The target is a DUF4259 domain-containing protein from Alphaproteobacteria.

Target sequence: MRRSLLMGTWGAGVFENDAASDWLGHLEKLGFLAITTPLGVIGEYADRKKPIPADAEQSFWAMCEVVGMAGGLTDPSQAADYSATIKRDAEKILKIPNLKRRILWALGRLEGETTELEELWDSAGEREIFRSHRERAKDAALKVLKQDE

Starting antibody Fv, numbered sequentially along each chain: VH: DVQLQESGPSLVKPSQTLSLTCSVTGDSITYGKWSWIRKFPGNRLEYMGYVYYGGFTDYNPSLKSRISITRDTSKNQYYLDLNSVTTEDTATYYCANRGGYYWGQGTLVTVSA VL: DIVLTQSPATLSVTPGNSVSLSCRASQSVGKKLHWYQQKSHESPRLLIKYANKLVSGIPSRFSGSGSGTDFTLSINSVETEDFGMYFCQQSRSFPYTFGGGTKLEIK

Backbone model:
């Protein structure tokens, strides 16, 4: 029985995949400006009425975890080599205009139907472990962000 | 299944531009990192650069302003342009996806007068 | 640029024996060190990601260890299909770089 269904994925944690690793490298280069990249990808696919790709969703969950880290709810050491970037840009990340609203919009696309990523984890028999990690990342991000005023 | 295939000339004259195409099937290039890597005679590998979501790129400084990596998501292709080539650019050129899980078969490009 | 030094350059082994290949980085790459195999006339094949993560479909006789500057690829009970070139590659700092390779050949 296979434990992982995606090439470049080695666990259910939000950073245990190549899509997250690629996005973290982008974050290191651009700082807080990289936070909205996963939102742009999801928006592009939603506008075209196409299923959200598994790797785009993986990047979104990694972004949620980083936002929670910037707000102090989760330990940045889980981002390993990227913890310094997150600490440096934490205030800027939390002040990104409309970030909470855009995350909630994306969640509406990801939680409204079974996604490609969820189907892959379900086939591996590990859907609940995957869901627990994504819910933790989601809850942390939403808690540290405030509504724009 | 994901497949990558390089295409372009096998012979280029010095001072010209080397232009290669990577055609991708089985995955969309809209997201992720899509790379060019070359192998010189003598088994030395060089990571040339990549294109990322939104057209963002990163290039090996050894290639400076000679390199350009672009993409056309409607054709699911991405491209290498290497300007002002010399005989030292003779190599087998590979396209590869993020992380190096899928590689093209490689194309030998000889730079010779 | 981060220089990766692989040793030995050539390793002769009788099938059934175990071997270890070394890769040393000129500065820390953390765990962002990956191992490839390349046989004659083939494209590189990824074996190990992030120092010790075996890629799906790669035989379990391959394993990796290390972090920082010193890394090892181990092959337990070498098989005839394992002969060829082995490269390490770092992805901690751009430009990403490859080692010079180790040739694994039949003794």
């Amino acid at each position: 029985m296979r434990r992982s269904l995606l090439m470049g994925t080695w666990g259910a944690g939000v950073f245990e995949n190549d899509a997250a690793s690629d996005w973290l490298g982008h974050l290191e280069k651009l700082g807080f400006l990289a936070i909205t990249t996963p939102l742009g990808v999801i928006g592009e696919y939603a506008d075209r009425k196409k299923p959200i790709p598994a790797d785009a969703e993986q990047s979104f969950w990694a972004m949620c975890e980083v936002v929670g880290m910037a707000g102090g709810l989760t330990d940045p050491s889980q981002a390993a080599d990227y913890s310094a970037t997150i600490k440096r840009d934490a205030e800027k990340i939390l002040k990104i205009p409309n970030l909470k609203r855009r995350i909630l919009w994306a969640l509406g696309r990801l939680e409204g139907e079974t996604t490609e990523l969820e189907e892959l984890w379900d086939s591996a028999g590990e859907r609940e472990i995957f869901r627990s990690h994504r819910e933790r990342a989601k809850d942390a991000a939403l808690k540290v962000l405030k509504q724009d005023e | 299944d994901v497949q990558l295939q390089e295409s372009g000339p096998s012979l280029v004259k010095p001072s010209q531009t080397l232009s290669l195409t990577c055609s991708v099937t089985g995955d969309s290039i809209t997201y992720g990192k899509w790379s060019w890597i070359r192998k010189f005679p003598g088994n030395r590998l060089e990571y040339m650069g990549y294109v990322y979501y939104g057209g963002f790129t990163d290039y090996n400084p050894s290639l400076k302003s000679r390199i350009s990596i672009t993409r056309d998501t409607s054709k699911n292709q991405y491209y290498l342009d290497l300007n002002s080539v010399t005989t030292e650019d003779t190599a087998t050129y590979y396209c590869a996806n993020r992380g190096g899980y899928y590689w093209g078969q490689g194309t030998l490009v000889t730079v010779s007068a | 640029d981060i220089v990766l030094t692989q040793s030995p350059a050539t390793l002769s082994v009788t099938p059934g024996n175990s071997v270890s290949l070394s890769c040393r980085a000129s500065q820390s790459v953390g765990k962002k060190l990956h191992w490839y195999q390349q046989k004659s006339h083939e494209s590189p094949r990824l074996l190990i990601k992030y120092a010790n993560k075996l890629v799906s479909g790669i035989p379990s006789r391959f394993s990796g260890s290390g972090s920082g500057t010193d890394f090892t690829l181990s092959i337990n009970s070498v098989e005839t299909e394992d002969f060829g070139m082995y490269f390490c590659q770092q992805s901690r700092s751009f430009p990403y770089t490859f080692g010079g390779g180790t040739k694994l050949e039949i003794k």

Every structure and binding outcome below comes from prediction rather than experiment.

## Design 1: heavy-chain 98

Changing heavy-chain R to Y at position 98 is predicted to impair binding severely. The CDR-H3 arginine sits at the edge of contact with target D18, A19, D22 and D55, and with tyrosine the complex cannot be placed reliably. A positive charge probably suits these acidic surroundings even without close contact. The starting antibody remains the working design.

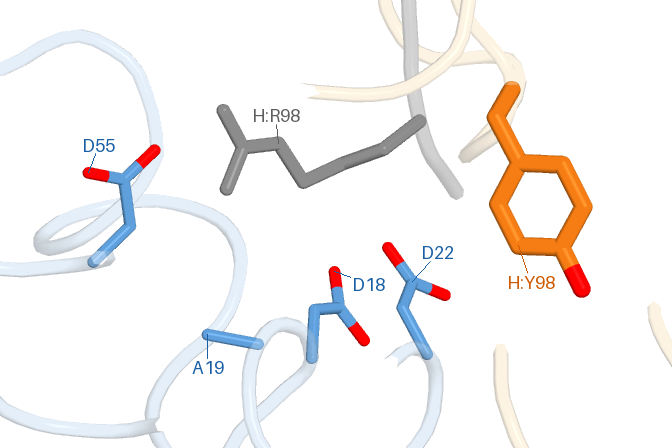
Heavy-chain R to Y at position 98, with the old side chain gray, the new one orange, and target D18, A19, D22 and D55 blue. Each close-up shows one of several predicted models, with close polar atoms joined by dashes; the text goes by what most predictions agree on, which may be fewer bonds.

## Design 2: heavy-chain 33

With heavy-chain K to I at position 33, the design ranks lower. Both side chains rest against target D22 from CDR-H1, but isoleucine offers the aspartate no countercharge, a likely reason for the drop. Heavy-chain T30 also loses touch with target Y45. K33 stays.

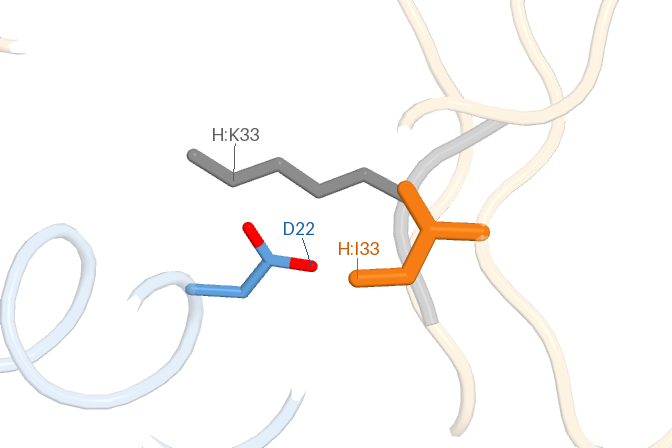
Heavy-chain K to I at position 33, beside target D22.

## Design 3: heavy-chain 52 and 58

Two heavy-chain substitutions, Y to F at position 52 and D to E at position 58, are expected to reduce affinity sharply. In the working design's CDR-H2, Y52 lies against target D22 and H26, while D58 forms a salt bridge with target K29. The variant yields no trustworthy arrangement, so the lost hydroxyl and the longer acid cannot be judged separately. Neither is kept.

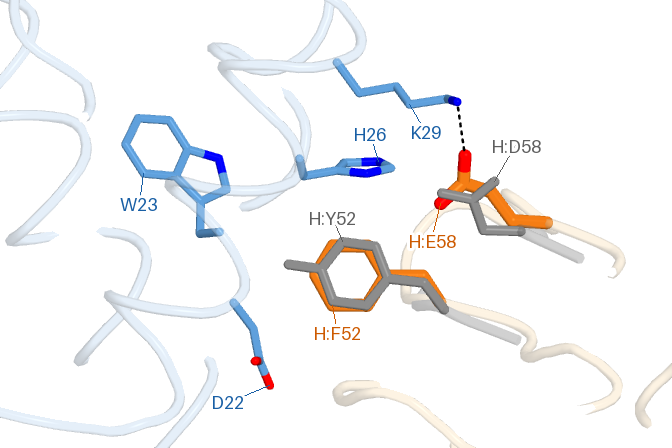
Heavy-chain Y to F at position 52 and D to E at position 58, with target D22, W23, H26 and K29.

## Design 4: heavy-chain 101 and light-chain 53

Heavy-chain Y to F at position 101, together with light-chain K to R at position 53, leaves predicted binding about the same. The CDR-H3 ring leaves target M7 and G8 and only grazes D18, but light-chain S56 picks up M7, perhaps compensating. In CDR-L2, arginine lies against target W10 as lysine does. The working design is unchanged.

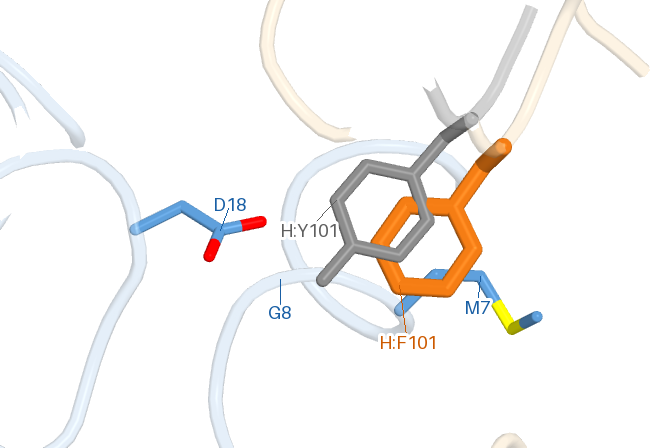
Heavy-chain Y to F at position 101, with target M7, G8 and D18.

## Design 5: heavy-chain 31 and 98

The design with heavy-chain Y to S at position 31 and R to Y at position 98 ranks far lower. In CDR-H1, Y31 covers target V41, D55 and A56, whereas the small serine meets P53 in a shifted pose. Y98 hydrogen-bonds to target D22, but lacks arginine's charge. Since that substitution is damaging alone, the serine's share is unknown. Both are dropped.

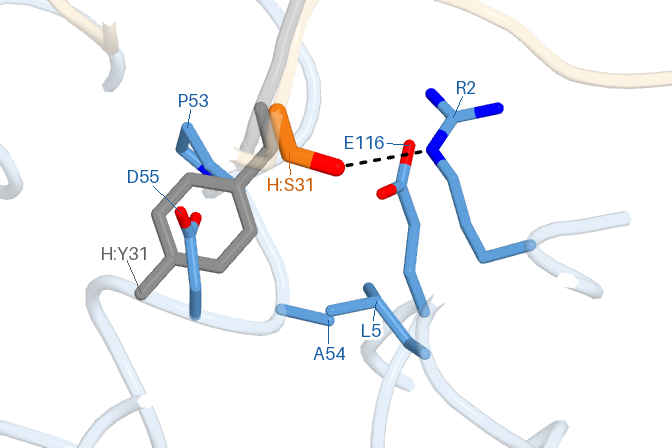
Heavy-chain Y to S at position 31, with the old binder laid onto the new pose near target P53, A54 and D55.

## Design 6: heavy-chain 30 and 33

Predicted binding is impaired by heavy-chain T to A at position 30 with K to N at position 33. Alanine retains threonine's contact with target Y45, and asparagine hydrogen-bonds to target D22, while heavy-chain F56 loses target H26. As with isoleucine, the missing charge at 33 may matter, though the alanine could contribute. Neither carries forward.

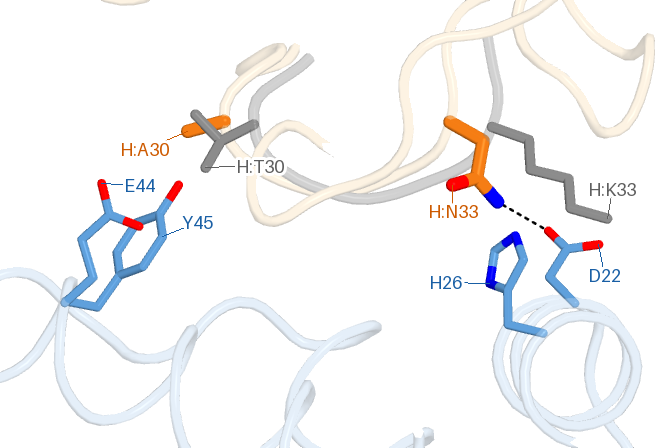
Heavy-chain T to A at position 30 and K to N at position 33, with target D22, H26, E44 and Y45.

## Design 7: heavy-chain 99

Substituting heavy-chain G to S at position 99 is expected to enhance affinity. Glycine only brushes target D18, whereas serine settles against it. Heavy-chain Y53 also gains target G40, although heavy-chain Y52 loses D22. A small polar side chain plausibly fills spare room beside the aspartate and steadies CDR-H3. This becomes the working design.

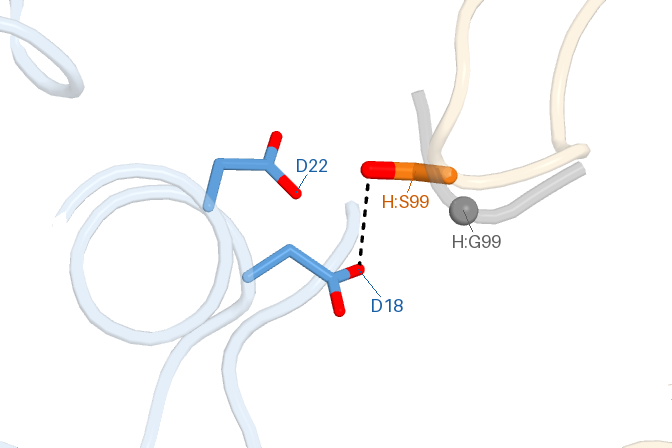
Heavy-chain G to S at position 99, with target D18 and D22.

## Design 8: heavy-chain 30 and 58

Combining heavy-chain T to S at position 30 with D to E at position 58 gives a design that ranks lower. Serine still meets target Y45, and glutamate preserves the salt bridge to target K29. The losses lie elsewhere: heavy-chain Y31 leaves target S59, and heavy-chain Y53 loses its hydrogen bond to target E44. These conservative substitutions may disturb their neighbors, but neither can be singled out, and both are discarded.

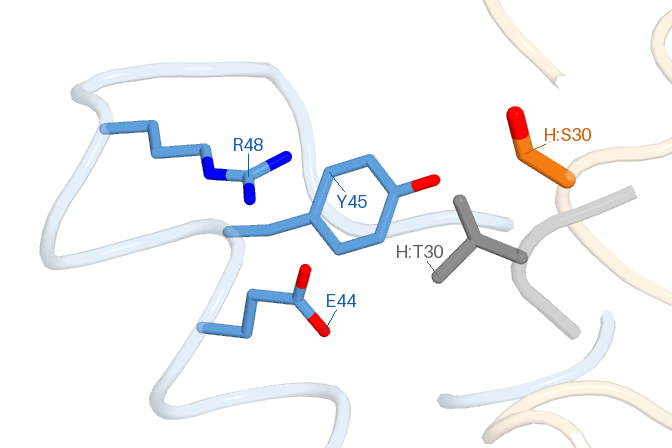
Heavy-chain T to S at position 30, with target E44, Y45 and R48.

## Design 9: heavy-chain 28 and light-chain 50

Heavy-chain S to E at position 28, paired with light-chain Y to N at position 50, is predicted to improve binding. The CDR-H1 serine hardly reaches target Y45, while the longer, charged glutamate lies against it, hydrogen-bonds to it and forms a salt bridge with target R48. In CDR-L2, tyrosine's packing against target W10 and hydrogen bonds to D18 and S21 give way to faint contact with W10 and D18. The contacts suggest that glutamate supplies the gain, but neither substitution is tested alone. Both enter the working design.

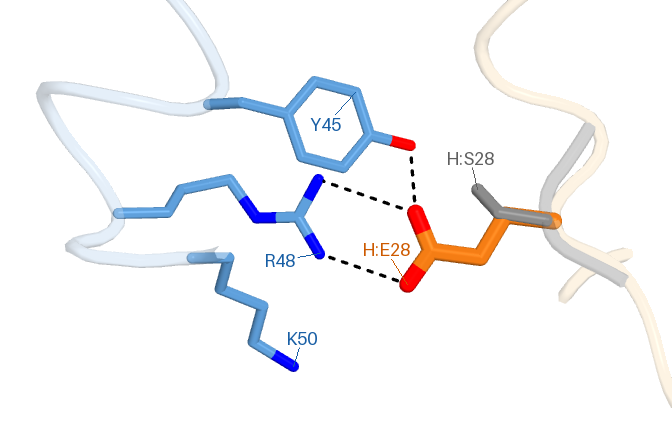
Heavy-chain S to E at position 28, with target Y45, R48 and K50.

## Design 10: heavy-chain 27 and 58

With heavy-chain D to K at position 27 and D to N at position 58, the design ranks higher. Aspartate 27 in CDR-H1 touches target R2, whereas lysine forms a salt bridge with target D55. N58 gives up the bridge to target K29, and heavy-chain R98 gains one to target D18. Making the binder less negative may suit this acid-rich surface, though the credit cannot be divided. The working design takes both.

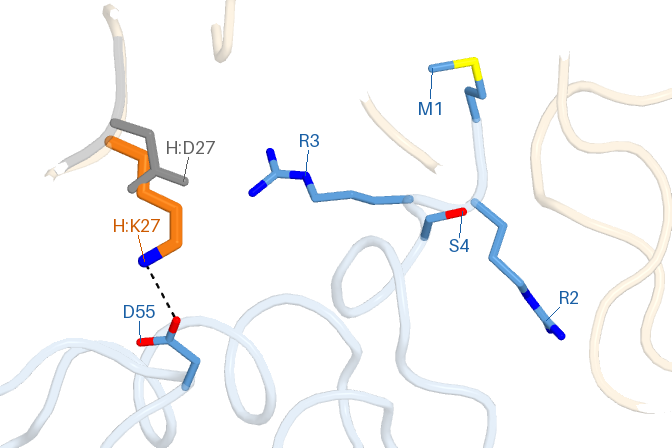
Heavy-chain D to K at position 27, with target M1, R2, R3, S4 and D55.

## Design 11: heavy-chain 52 and light-chain 56

Affinity is expected to fall with heavy-chain Y to W at position 52 and light-chain S to R at position 56. Tryptophan extends tyrosine's contact with target H26 to W23 and T37, while CDR-L2 position 56 stays peripheral, near target M7. However, heavy-chain R98 and light-chain K49 both lose their salt bridges to target D18. The larger ring may shift the binder at the expense of those bridges. Neither substitution is adopted.

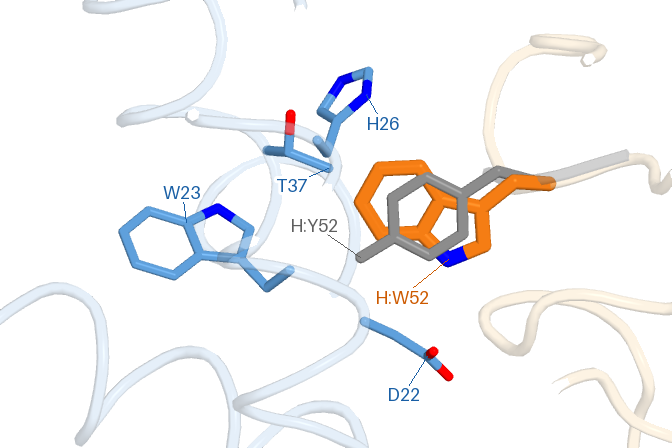
Heavy-chain Y to W at position 52, with target D22, W23, H26 and T37.

## Design 12: heavy-chain 53

Changing heavy-chain Y to I at position 53 is predicted to impair binding. This CDR-H2 tyrosine lies along target T37, G40 and V41 and hydrogen-bonds to E44 and the G40 backbone. Isoleucine retains only T37 and V41, and heavy-chain R98 loses its bridge to target D18. The site appears to want tyrosine's reach and hydroxyl as well as hydrophobic bulk, so Y53 stays.

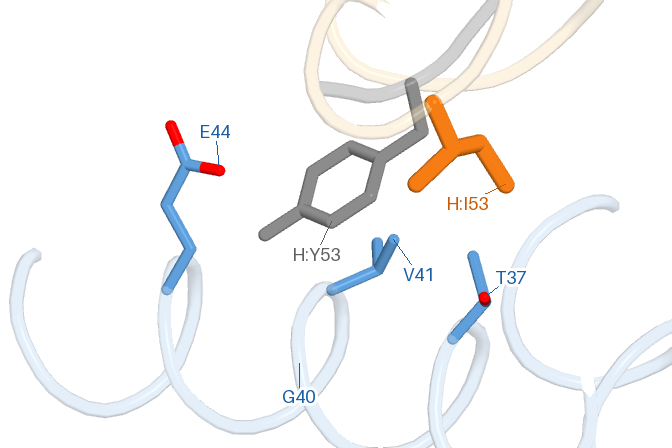
Heavy-chain Y to I at position 53, with target T37, G40, V41 and E44.

## Design 13: heavy-chain 32

Heavy-chain G to P at position 32 ranks far lower. Glycine has no consistent contact with the target, and proline merely skims target D22 and D55. The bridge from heavy-chain R98 to target D18 disappears, but the contacts hardly explain so large a drop. Proline's rigid backbone may distort CDR-H1. Glycine is retained.

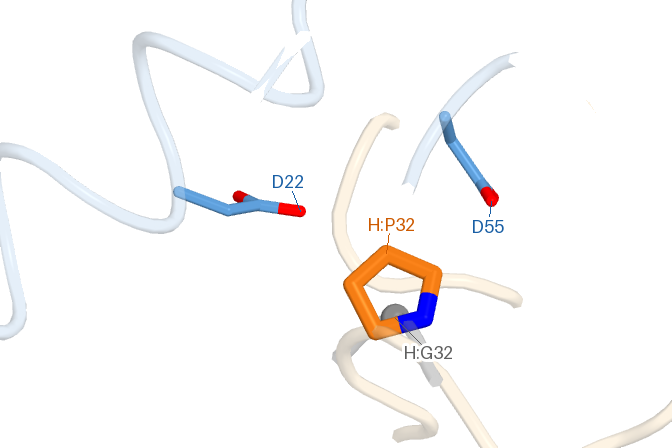
Heavy-chain G to P at position 32, with target D22 and D55.

## Design 14: heavy-chain 101

On its own, heavy-chain Y to F at position 101 leaves expected affinity essentially unchanged. The ring keeps target G8 and loses M7, while heavy-chain N58 gains a hydrogen bond to target K29. As in design 4, the hydroxyl seems dispensable. The working design keeps tyrosine.

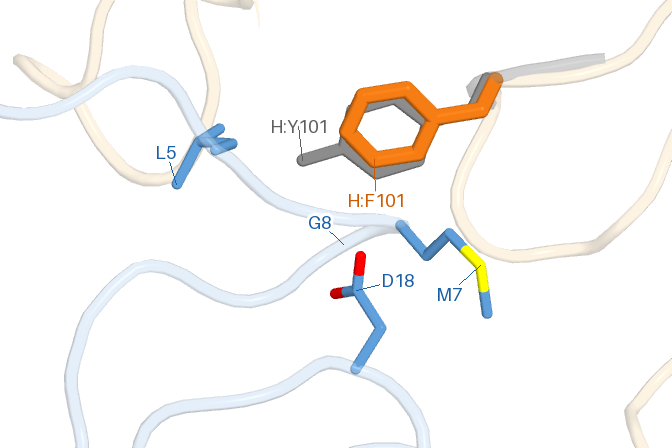
Heavy-chain Y to F at position 101, with target L5, M7, G8 and D18.

## Design 15: heavy-chain 52

A large loss of affinity is predicted for heavy-chain Y to R at position 52. Tyrosine rests against target H26, whereas arginine leaves no dependable model of the complex. Despite nearby target D22, a flexible positive side chain seems a poor replacement for this ring. Y52 remains.

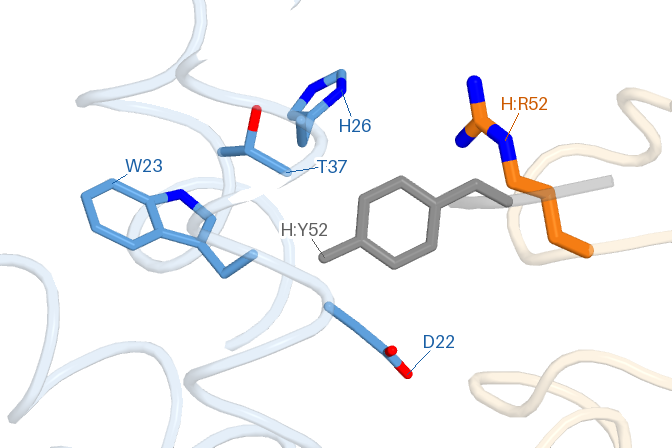
Heavy-chain Y to R at position 52, with target D22, W23, H26 and T37.

## Design 16: heavy-chain 52 and light-chain 56

Heavy-chain Y to E at position 52, with light-chain S to N at position 56, ranks much lower. Glutamate scarcely reaches target H26, heavy-chain F56 loses target H26 and L30, and heavy-chain Y53 loses target G40. The light-chain asparagine, like serine, only skirts target M7. The losses cluster in CDR-H2, suggesting that Y52 supports its aromatic neighbors, although the substitutions are not separated. Both are left out.

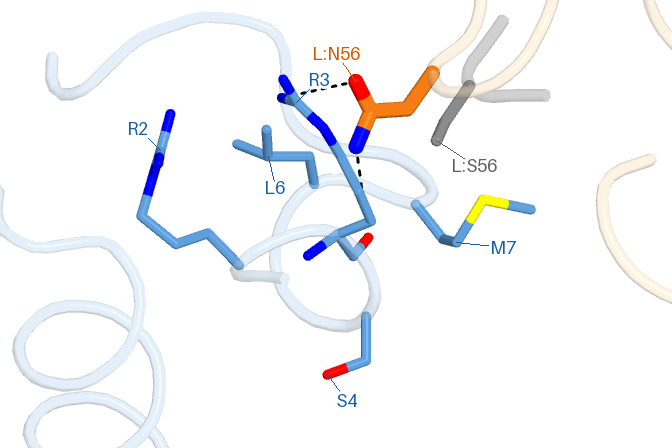
Light-chain S to N at position 56, with target R2, R3, S4, L6 and M7.

## What the predictions favor

Design 10 is the best overall and ranks far higher than the start. It carries heavy-chain K27, E28, N58 and S99 and light-chain N50, and its interface is modelled with confidence.

Final sequence: VH: DVQLQESGPSLVKPSQTLSLTCSVTGKEITYGKWSWIRKFPGNRLEYMGYVYYGGFTNYNPSLKSRISITRDTSKNQYYLDLNSVTTEDTATYYCANRSGYYWGQGTLVTVSA VL: DIVLTQSPATLSVTPGNSVSLSCRASQSVGKKLHWYQQKSHESPRLLIKNANKLVSGIPSRFSGSGSGTDFTLSINSVETEDFGMYFCQQSRSFPYTFGGGTKLEIK

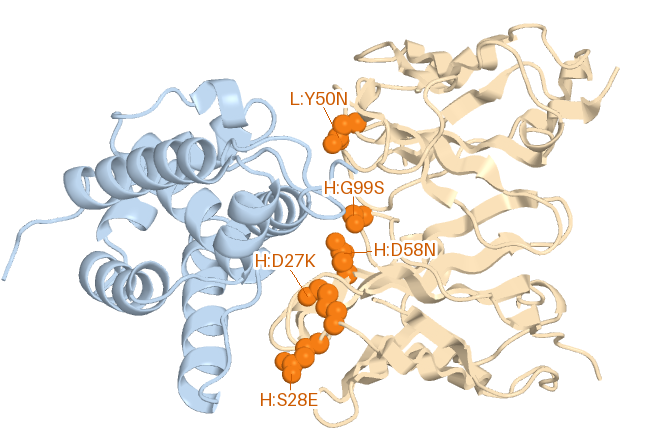
The final complex, with the target pale blue, the binder pale orange and side chains that differ from the start as orange spheres.

The predictions favor positive side chains facing the target's aspartates: heavy-chain K27 at D55, K33 at D22 and R98 at D18 and D22, with light-chain K49 also at D18. Small, polar heavy-chain S99 fits beside D18. Toward target Y45, R48 and K50, the favored design instead presents an acid, heavy-chain E28.

Aromatic rings carry much of the packing: heavy-chain Y31 at target V41 and A56, Y52 and F56 at H26, and Y53 along T37 to E44, where its hydroxyl appears useful. Heavy-chain 101 tolerates tyrosine or phenylalanine. Light-chain K32 at target Y82 and R92 at target E28 and D81 also make contact, but their importance is untested.

The predictions argue against removing the charge at heavy-chain 33 or 98, putting proline at 32, or giving up tyrosine at 52 or 53. Extra local contact is not favored when salt bridges to target D18 are lost with it.